Designing a minibinder against a Bacillales ribbon-helix-helix protein

The site on this ribbon-helix-helix domain-containing protein from Bacillales posed a problem of mixed chemistry. A binder had to cover a largely helical surface rich in leucine and isoleucine while accommodating the charged groups, hydroxyls and loop backbone around it.

Target sequence: MDTKQWVPIRKVRSDKKIRVNPSLNTDTHNKLEQLALSCEMTKTKLAEEILKLSLNSPDIVRYLQTKYNKNPRHKINPVIVDKRVQYMYFD

Starting binder, 69 residues: MDPVQEILQIMLDMLLKIASSPSTDDPEEVAREIAEEFVERAKGEGEDEEIVYRFFTSAAKIAVELLTS

This is the structural model for those sequences.
């Protein structure tokens, strides 16, 4: 009769976007603005593309872990599974 | 230093140099030269040379992909 499903849900769908608000120094911001204008896209879109590609690169993620990781319990190993990068944890 | 700012700054430096190169320069060669320059600057900072080399090489490849797609 009534098959309501309260599912689940709160599992976020993959097409949802979440905003982040990093603070950039003036030199970085001006470069982002100049290049975004040259590529005919917004600063936000260009930054999104750079971060997306960077965080999907195992070599870039390893660099960030080596340089900035302060807590070994949170260290991430980026691995490629089915042509996508996934982050694995170590103990 | 803020890792997000570092990644953005490095990528933007590479992208701007590629975008401003004379029409006679191959963007991939410009990116490779930039990667080699950044590797050279990082040599005295105690970082693992292989990780640094792979990082700048991957960053330059991304920069080329962004400008050629």
């Amino acid at each position: 009769m009534d098959t309501k499903q309260w599912v689940p849900i709160r599992k976020v769908r993959s097409d949802k976007k979440i905003r982040v608000n990093p603070s950039l120094n003036t030199d970085t911001h001006n470069k982002l603005e100049q290049l975004a204008l040259s590529c005919e896209m917004t600063k936000t879109k260009l930054a999104e593309e750079i971060l997306k590609l960077s965080l999907n690169s195992p070599d870039i993620v390893r660099y960030l872990q080596t340089k900035y990781n302060k807590n070994p319990r949170h260290k991430i190993n980026p691995v490629i599974v089915d042509k996508r990068v996934q982050y694995m944890y170590f103990d | 230093m803020d890792p997000v700012q570092e990644i953005l700054q490095i990528m933007l430096d590479m992208l701007l140099k590629i975008a401003s190169s004379p029409s006679t320069d191959d963007p991939e060669e410009v990116a490779r030269e930039i990667a080699e320059e950044f590797v050279e600057r990082a040599k005295g900072e105690g970082e693992d040379e292989e990780i640094v080399y792979r990082f700048f090489t991957s960053a330059a490849k991304i920069a080329v992909e962004l400008l050629t797609s």

All structures and binding outcomes here were computed, and none was tested by experiment.

The binder met the target with helices 1 and 3. Helix 1 set Ile7, Leu8, Met11 and Leu12 against nonpolar target residues including Leu24, Leu32, Ile50 and Leu64, while helix 3 reached target Leu53, Asp59, Ile60 and Tyr63. Each step applied edits to the template, meaning the best binder so far, and was compared with it.

Step 1. Predicted affinity after Gln5 to Ser and Ile51 to Leu stood below that of the template. Gln5, in helix 1, had hydrogen-bonded to the backbone of target Asn25, whereas the shorter serine bonded to that of Ser23. In helix 3, Leu51 kept the contacts with target Tyr63 and Thr66 and added Arg62. Losing Asn25 was a plausible cost, although binder Glu6 also lay less closely against target Tyr63. Neither edit was kept.

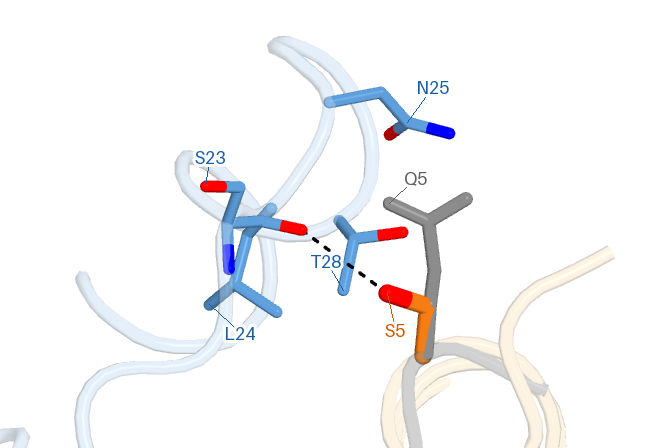
Gln5 to Ser near target Ser23, Asn25 and Thr28, with the old side chain gray, the new one orange and target residues blue. Throughout, dashed lines are the polar contacts of just the one model drawn; the text counts only contacts that most of the models share.

Step 2. With Asp13 to Phe, Arg54 to Leu and Leu66 to Gln, the binder was predicted to bind far less readily. Asp13 and Arg54 had formed salt bridges with target Lys31 and Asp59, respectively, and Leu66 had rested on target Leu53. The variant could not be placed reliably, so the lost charges could not be weighed against the added polarity at position 66. The template stayed.

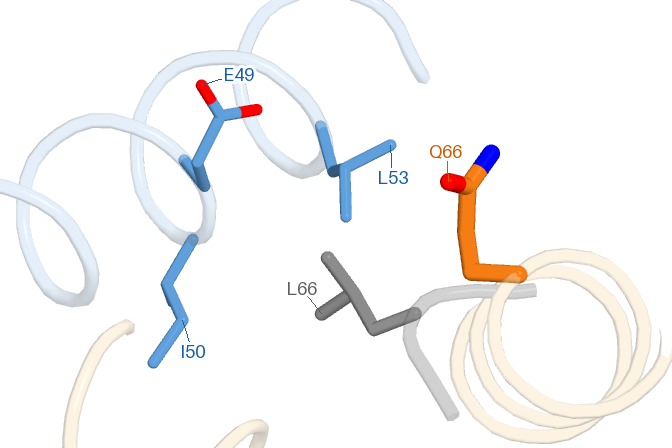
Leu66 to Gln, with target Glu49, Ile50 and Leu53.

Step 3. With Leu16 to Tyr and Phe55 to Trp, the variant's modelled engagement with the target faded sharply. Leu16 had lain against target Lys31 and Leu35, and tyrosine traded these for a hydrogen bond to Gln34. Trp55 met target Ile60 and Tyr63, as phenylalanine had. Either larger side chain may have fitted poorly, and both were dropped.

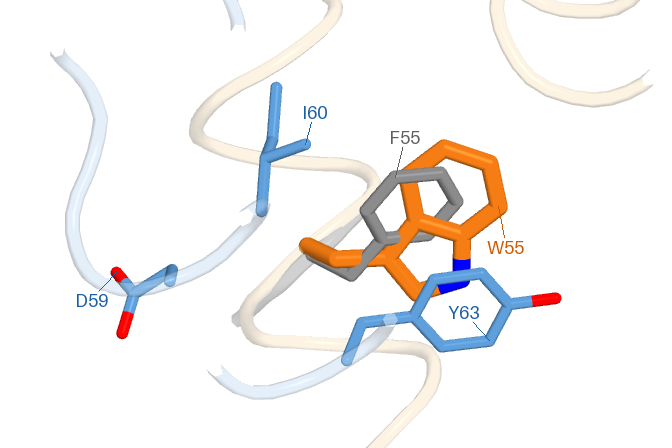
Phe55 to Trp, with target Asp59, Ile60 and Tyr63.

Step 4. In this binder, Leu8 to Gln and Ile62 to Val greatly reduced predicted binding. Leu8 had sat among target Leu24, Ala47 and Ile50, and Ile62 against target Leu53. No dependable complex emerged. An amide gives up hydrogen bonds to water on entering a nonpolar patch, which may have mattered here, as may trimming Ile62. The template was unchanged.

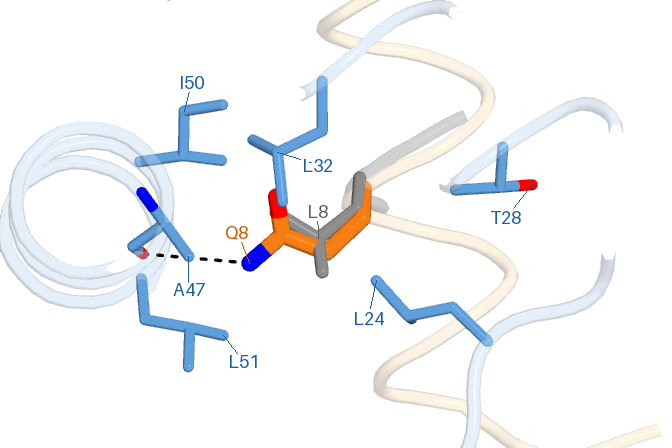
Leu8 to Gln, with target Leu24, Ala47 and Ile50.

Step 5. Expected affinity after Val4 to Ser and Leu8 to Lys was much reduced. Val4 had contacted Pro22 in a target loop, close to the nonpolar patch under binder Leu8. The new binding arrangement was uncertain, but a hydroxyl and a positive charge were probably poor partners for these hydrocarbon surfaces. Both edits were discarded.

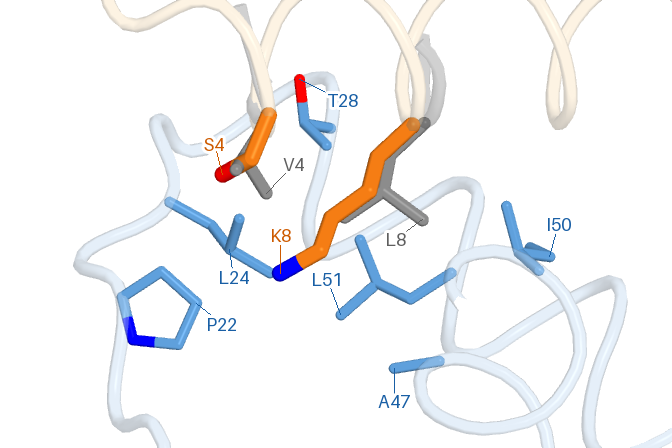
Leu8 to Lys and Val4 to Ser, with target Pro22, Leu24 and Ile50.

Step 6. What Met11 to Thr and Glu65 to His did was boost predicted binding. Thr11 kept methionine's contact with target Ile50, and His65 grazed target Leu53, where glutamate had lacked a steady partner. Binder Ile7 and Ile62 now reached target Ser54, and binder Ser58 reached target Ile60. The smaller residue at position 11 may have let both helices settle closer, though neither edit was tried alone. This variant became the template.

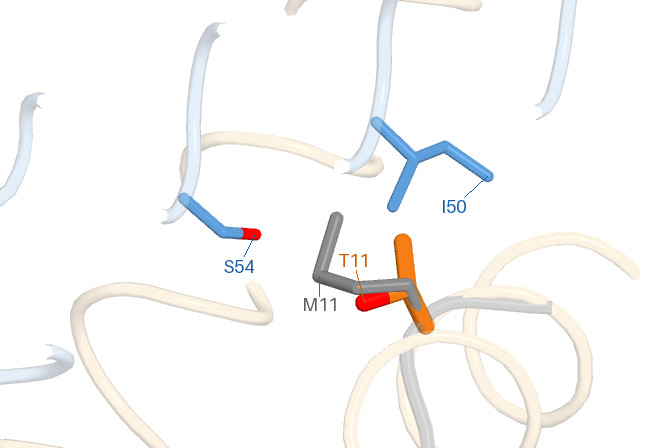
Met11 to Thr, with target Ile50 and Ser54.

Step 7. Computed affinity after Gln5 to Asn and Ile7 to Pro stood far below that of the template. There, Gln5 had hydrogen-bonded to target Thr28 and the Asn25 backbone, and Ile7 had leaned on target Ser54 and Leu64. The variant found no convincing position and was dropped. Proline lacks the backbone hydrogen that a helix relies on, so it may have distorted helix 1.

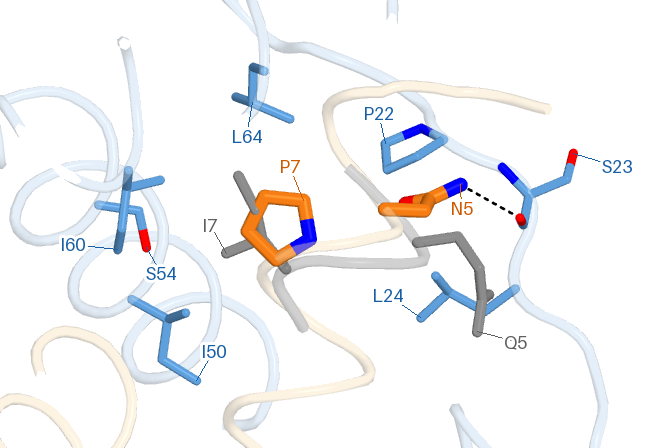
Gln5 to Asn and Ile7 to Pro, with target Leu24, Ser54 and Leu64.

Step 8. Carrying Ile7 to Pro and Gln9 to Ser, the binder was expected to bind much less readily. Pro7 met target Ile60 instead of Ser54 and Leu64, while position 9 remained marginal, brushing target Thr28. Close contact with Thr28 passed from binder Gln5 to Leu8, suggesting that helix 1 had shifted. Proline was again the likelier cause, and the template stayed.

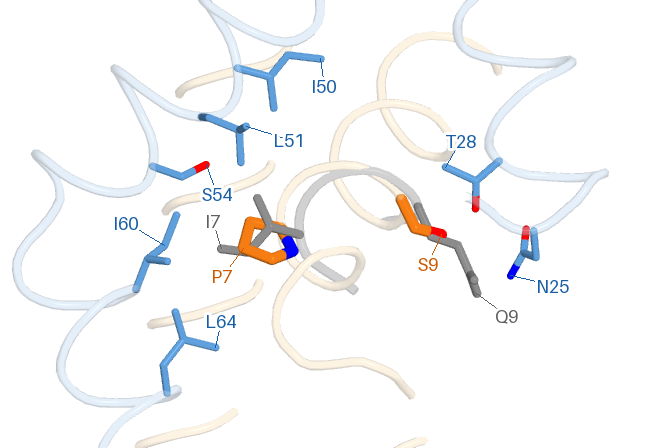
Ile7 to Pro and Gln9 to Ser, with target Thr28, Ile60 and Leu64.

Step 9. With Asp2 to Leu and Leu8 to Ala, the variant's predicted engagement faded steeply. Asp2, in the binder's opening loop, had only skimmed target Ser23 and Tyr68, whereas Leu8 had covered target Leu24, Ala47 and Ile50. No trustworthy complex was available to explain the result. Alanine offered less nonpolar surface, but an aspartate just before a helix can stabilize its first turn, so either edit could have mattered. Neither was kept.

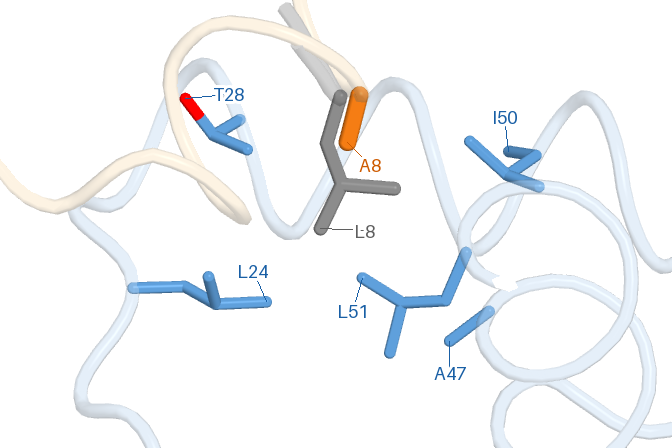
Leu8 to Ala, with target Leu24, Ala47 and Ile50.

Step 10. In this binder, Leu15 to Met and Ile34 to Thr boosted modelled binding. Met15 lay against target Leu35 as leucine had, and position 34, in helix 2, had no lasting target contact before or after. Binder Leu66 gained target Ile50, while binder Ile7 lost target Ser54. These small shifts did not clearly explain the gain. Both edits entered the template.

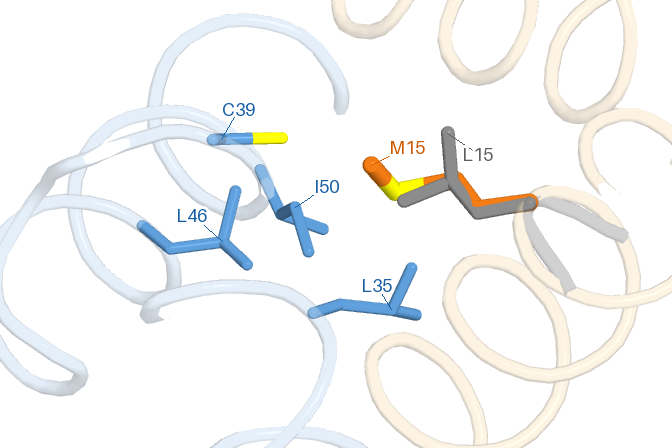
Leu15 to Met, with target Leu35, Cys39 and Leu46.

Step 11. Predicted affinity after Leu8 to Thr and Ile62 to Trp was greatly reduced. Thr8 met target Leu24 and Thr28 but gave up Ala47 and Ile50, and Trp62 kept target Leu53 but lost Ser54. Binder Arg54 lost its salt bridge to target Asp59, and binder Ser58 its contacts with target Ser57 and Ile60. The bulky tryptophan may have displaced helix 3, compounding the loss at position 8. The template was retained.

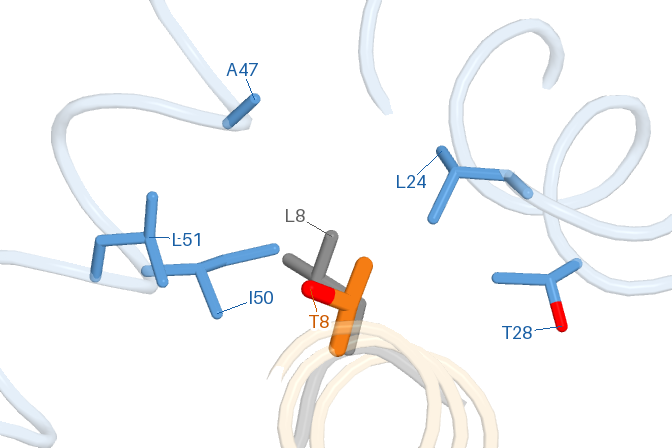
Leu8 to Thr, with target Leu24, Thr28, Ala47 and Ile50.

Step 12. The effect of Val4 to Ala and Gln5 to Asn was to reduce expected binding. Val4 had covered target Pro22 and Leu51, whereas alanine only just reached Leu51. Asn5 bonded to the backbone of target Ser23, giving up the hydrogen bonds to Asn25 and Thr28. Both replacements seemed too short to preserve the original fit along the target loop, and both were dropped.

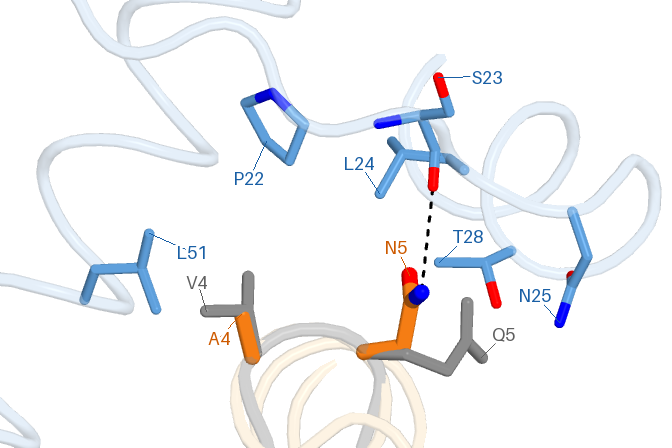
Gln5 to Asn and Val4 to Ala, with target Pro22, Ser23, Asn25 and Thr28.

Step 13. Modelled affinity after Met1 to Ser, Gln9 to Ser and Leu16 to Glu stood above that of the template. Glu16 gave up leucine's contact with target Leu35 but stayed against Lys31 and formed a salt bridge with it. Ser1 made lighter contact with target Tyr68 than methionine had, and Ser9 stayed peripheral, near target Thr28. The new charge pair was the most visible explanation, though it was not isolated. All three edits were carried forward.

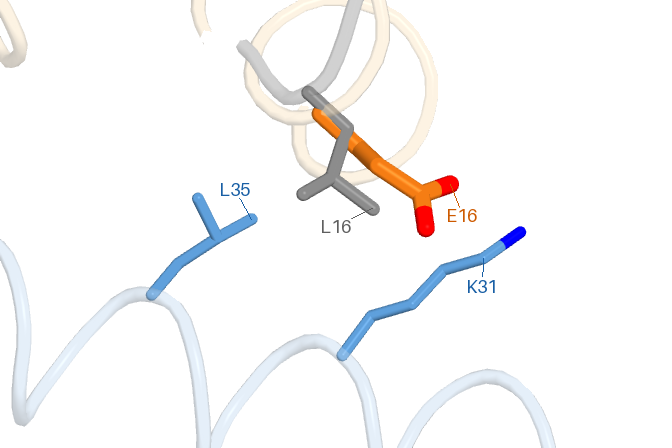
Leu16 to Glu, with target Lys31 and Leu35.

Step 14. Given Asp2 to Phe, Val4 to Gln and Leu12 to Phe, the binder was predicted to bind far less readily. Phe2 found no steady partner, and Gln4 exchanged valine's hold on target Pro22 and Leu51 for glancing contacts with Val20 and Leu51. Phe12 kept target Lys31, Leu32, Leu35 and Ile50 and added Thr28, which lost its hydrogen bond to binder Gln5. The ring may have crowded that bond, although the other edits were also suspects. None was kept.

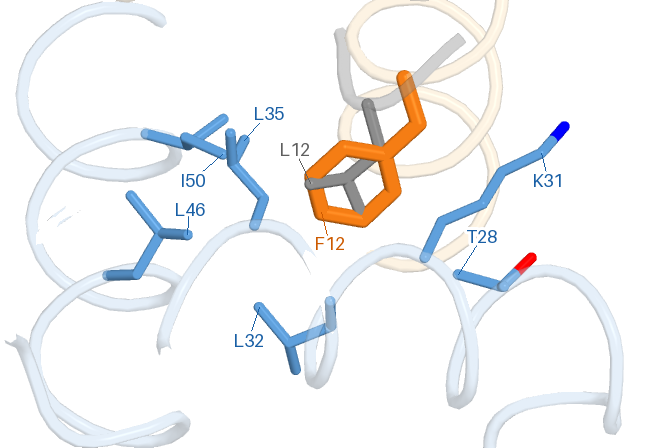
Leu12 to Phe, with target Thr28, Lys31, Leu32, Leu35 and Ile50.

Step 15. With Asp13 to Asn and Thr68 to Ser, the variant's computed engagement remained about steady. Asp13 had formed a salt bridge with target Lys31 but also sat near the negative charge of target Asp27. Neutral Asn13 hydrogen-bonded to Lys31, so weaker attraction may have been offset by less repulsion. Binder position 68 had no regular target contact in either form. The template stayed.

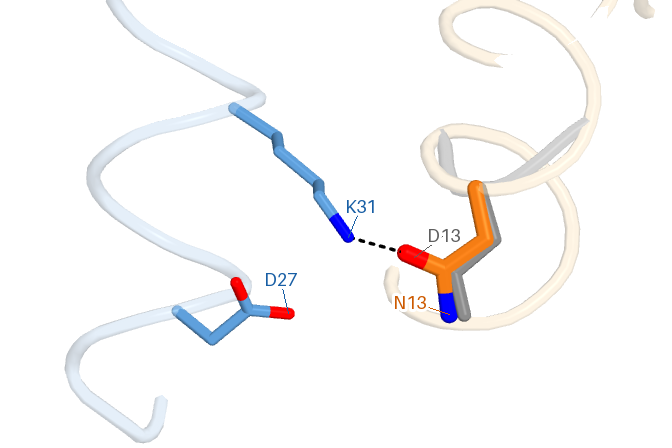
Asp13 to Asn, with target Asp27 and Lys31.

Step 16. In this binder, Ile7 to Ala and Phe55 to Ile sharply reduced predicted binding. Ala7 only brushed target Leu64 and nearby residues, and Ile55 kept target Tyr63 but lost Ile60. Binder Ile51 also came away from target Tyr63 and Thr66. Together the smaller side chains probably left this target helix poorly covered, and they were discarded.

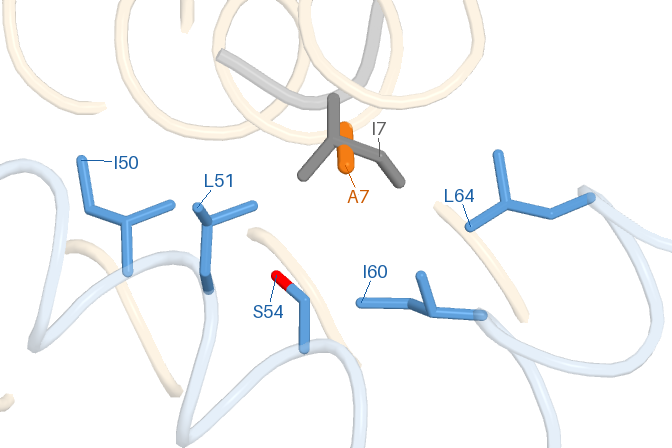
Ile7 to Ala, with target Ile50, Ser54, Ile60 and Leu64.

Step 17. Expected affinity after Ser1 to Thr and Leu8 to Ala was essentially unchanged. Thr1 grazed target Tyr68 as serine had. Ala8 lost target Ala47 and Ile50 and only skimmed Leu24 and Thr28, while binder Leu66 moved from target Ile50 to Leu46. The contacts did not explain this tolerance. It suggested that the loss in step 9 involved Asp2 to Leu, or that the earlier template depended more on Leu8. Neither edit was adopted.

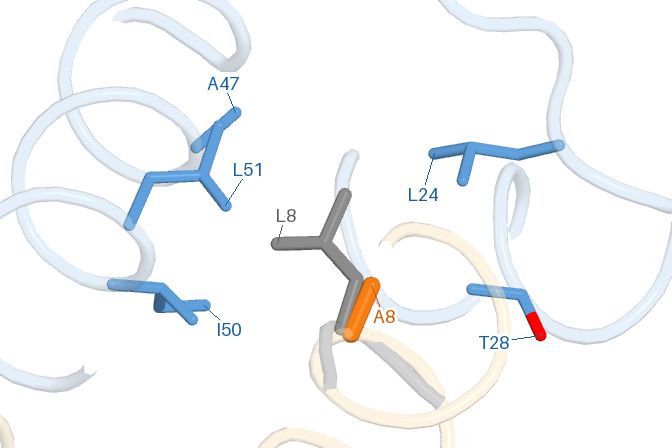
Leu8 to Ala, with target Leu24, Thr28, Ala47 and Ile50.

Step 18. What Gln5 to Lys, Glu6 to Ala and Leu66 to Pro did was greatly reduce modelled binding. Lys5 bonded to the backbone of target Ser23 in place of Asn25 and Thr28. Glu6 had hydrogen-bonded to target Tyr63 and Tyr68 and formed a salt bridge with Lys67, but alanine merely rested against Tyr68. Pro66 exchanged target Ile50 and Leu53 for Leu46 and may have disturbed the end of helix 3. Any of these could have contributed, and none was kept.

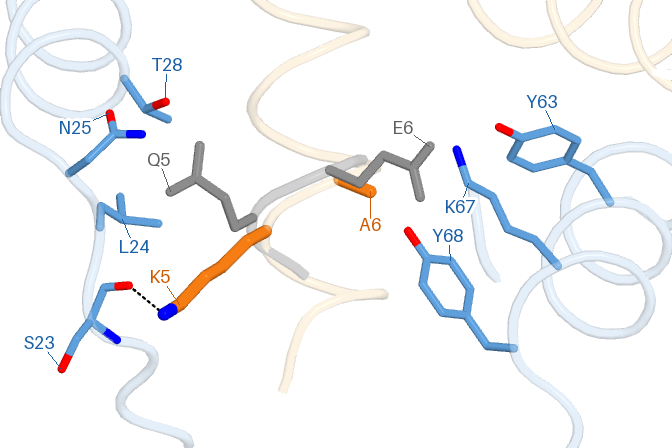
Gln5 to Lys and Glu6 to Ala, with target Ser23, Asn25, Tyr63, Lys67 and Tyr68.

The best design was the template from step 13, which was predicted to bind far better than the start. It carried Met1 to Ser, Gln9 to Ser, Met11 to Thr, Leu15 to Met, Leu16 to Glu, Ile34 to Thr and Glu65 to His.

Final binder sequence: SDPVQEILSITLDMMEKIASSPSTDDPEEVARETAEEFVERAKGEGEDEEIVYRFFTSAAKIAVHLLTS

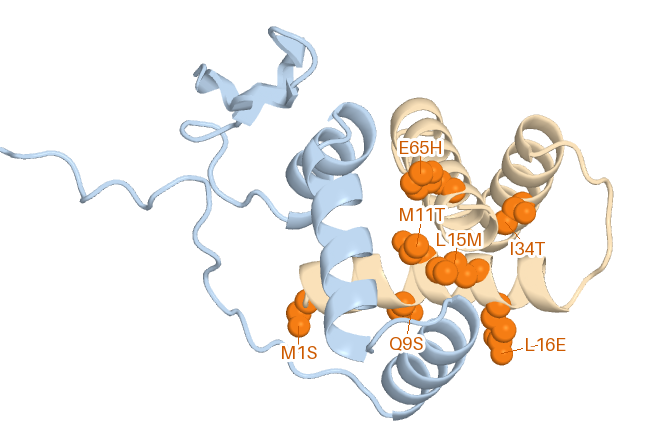
The final complex, with the target pale blue, the binder pale orange and side chains that differ from the start as orange spheres.

Because edits always came in groups, the preferences at single positions remained inferences. The predictions favored a nonpolar core of binder Val4, Ile7, Leu8, Leu12 and Met15 in helix 1, with Phe55, Ile62 and Leu66 in helix 3 and a compact Thr11 against target Ile50. Position 8 accepted alanine in the last template, but every variant with a polar or charged residue there fared much worse.

Around that core, the predictions favored binder Gln5, long enough to bond to both target Thr28 and the Asn25 backbone, and binder Glu6 facing target Tyr63, Lys67 and Tyr68. They also favored an acidic residue at binder position 16 beside target Lys31, while position 13 could be aspartate or asparagine. They went against designs that put proline in the contact helices, added larger aromatic side chains at binder positions 12, 16, 55 or 62, shrank Val4, Ile7 or Phe55, or replaced Asp2 with a hydrophobic residue.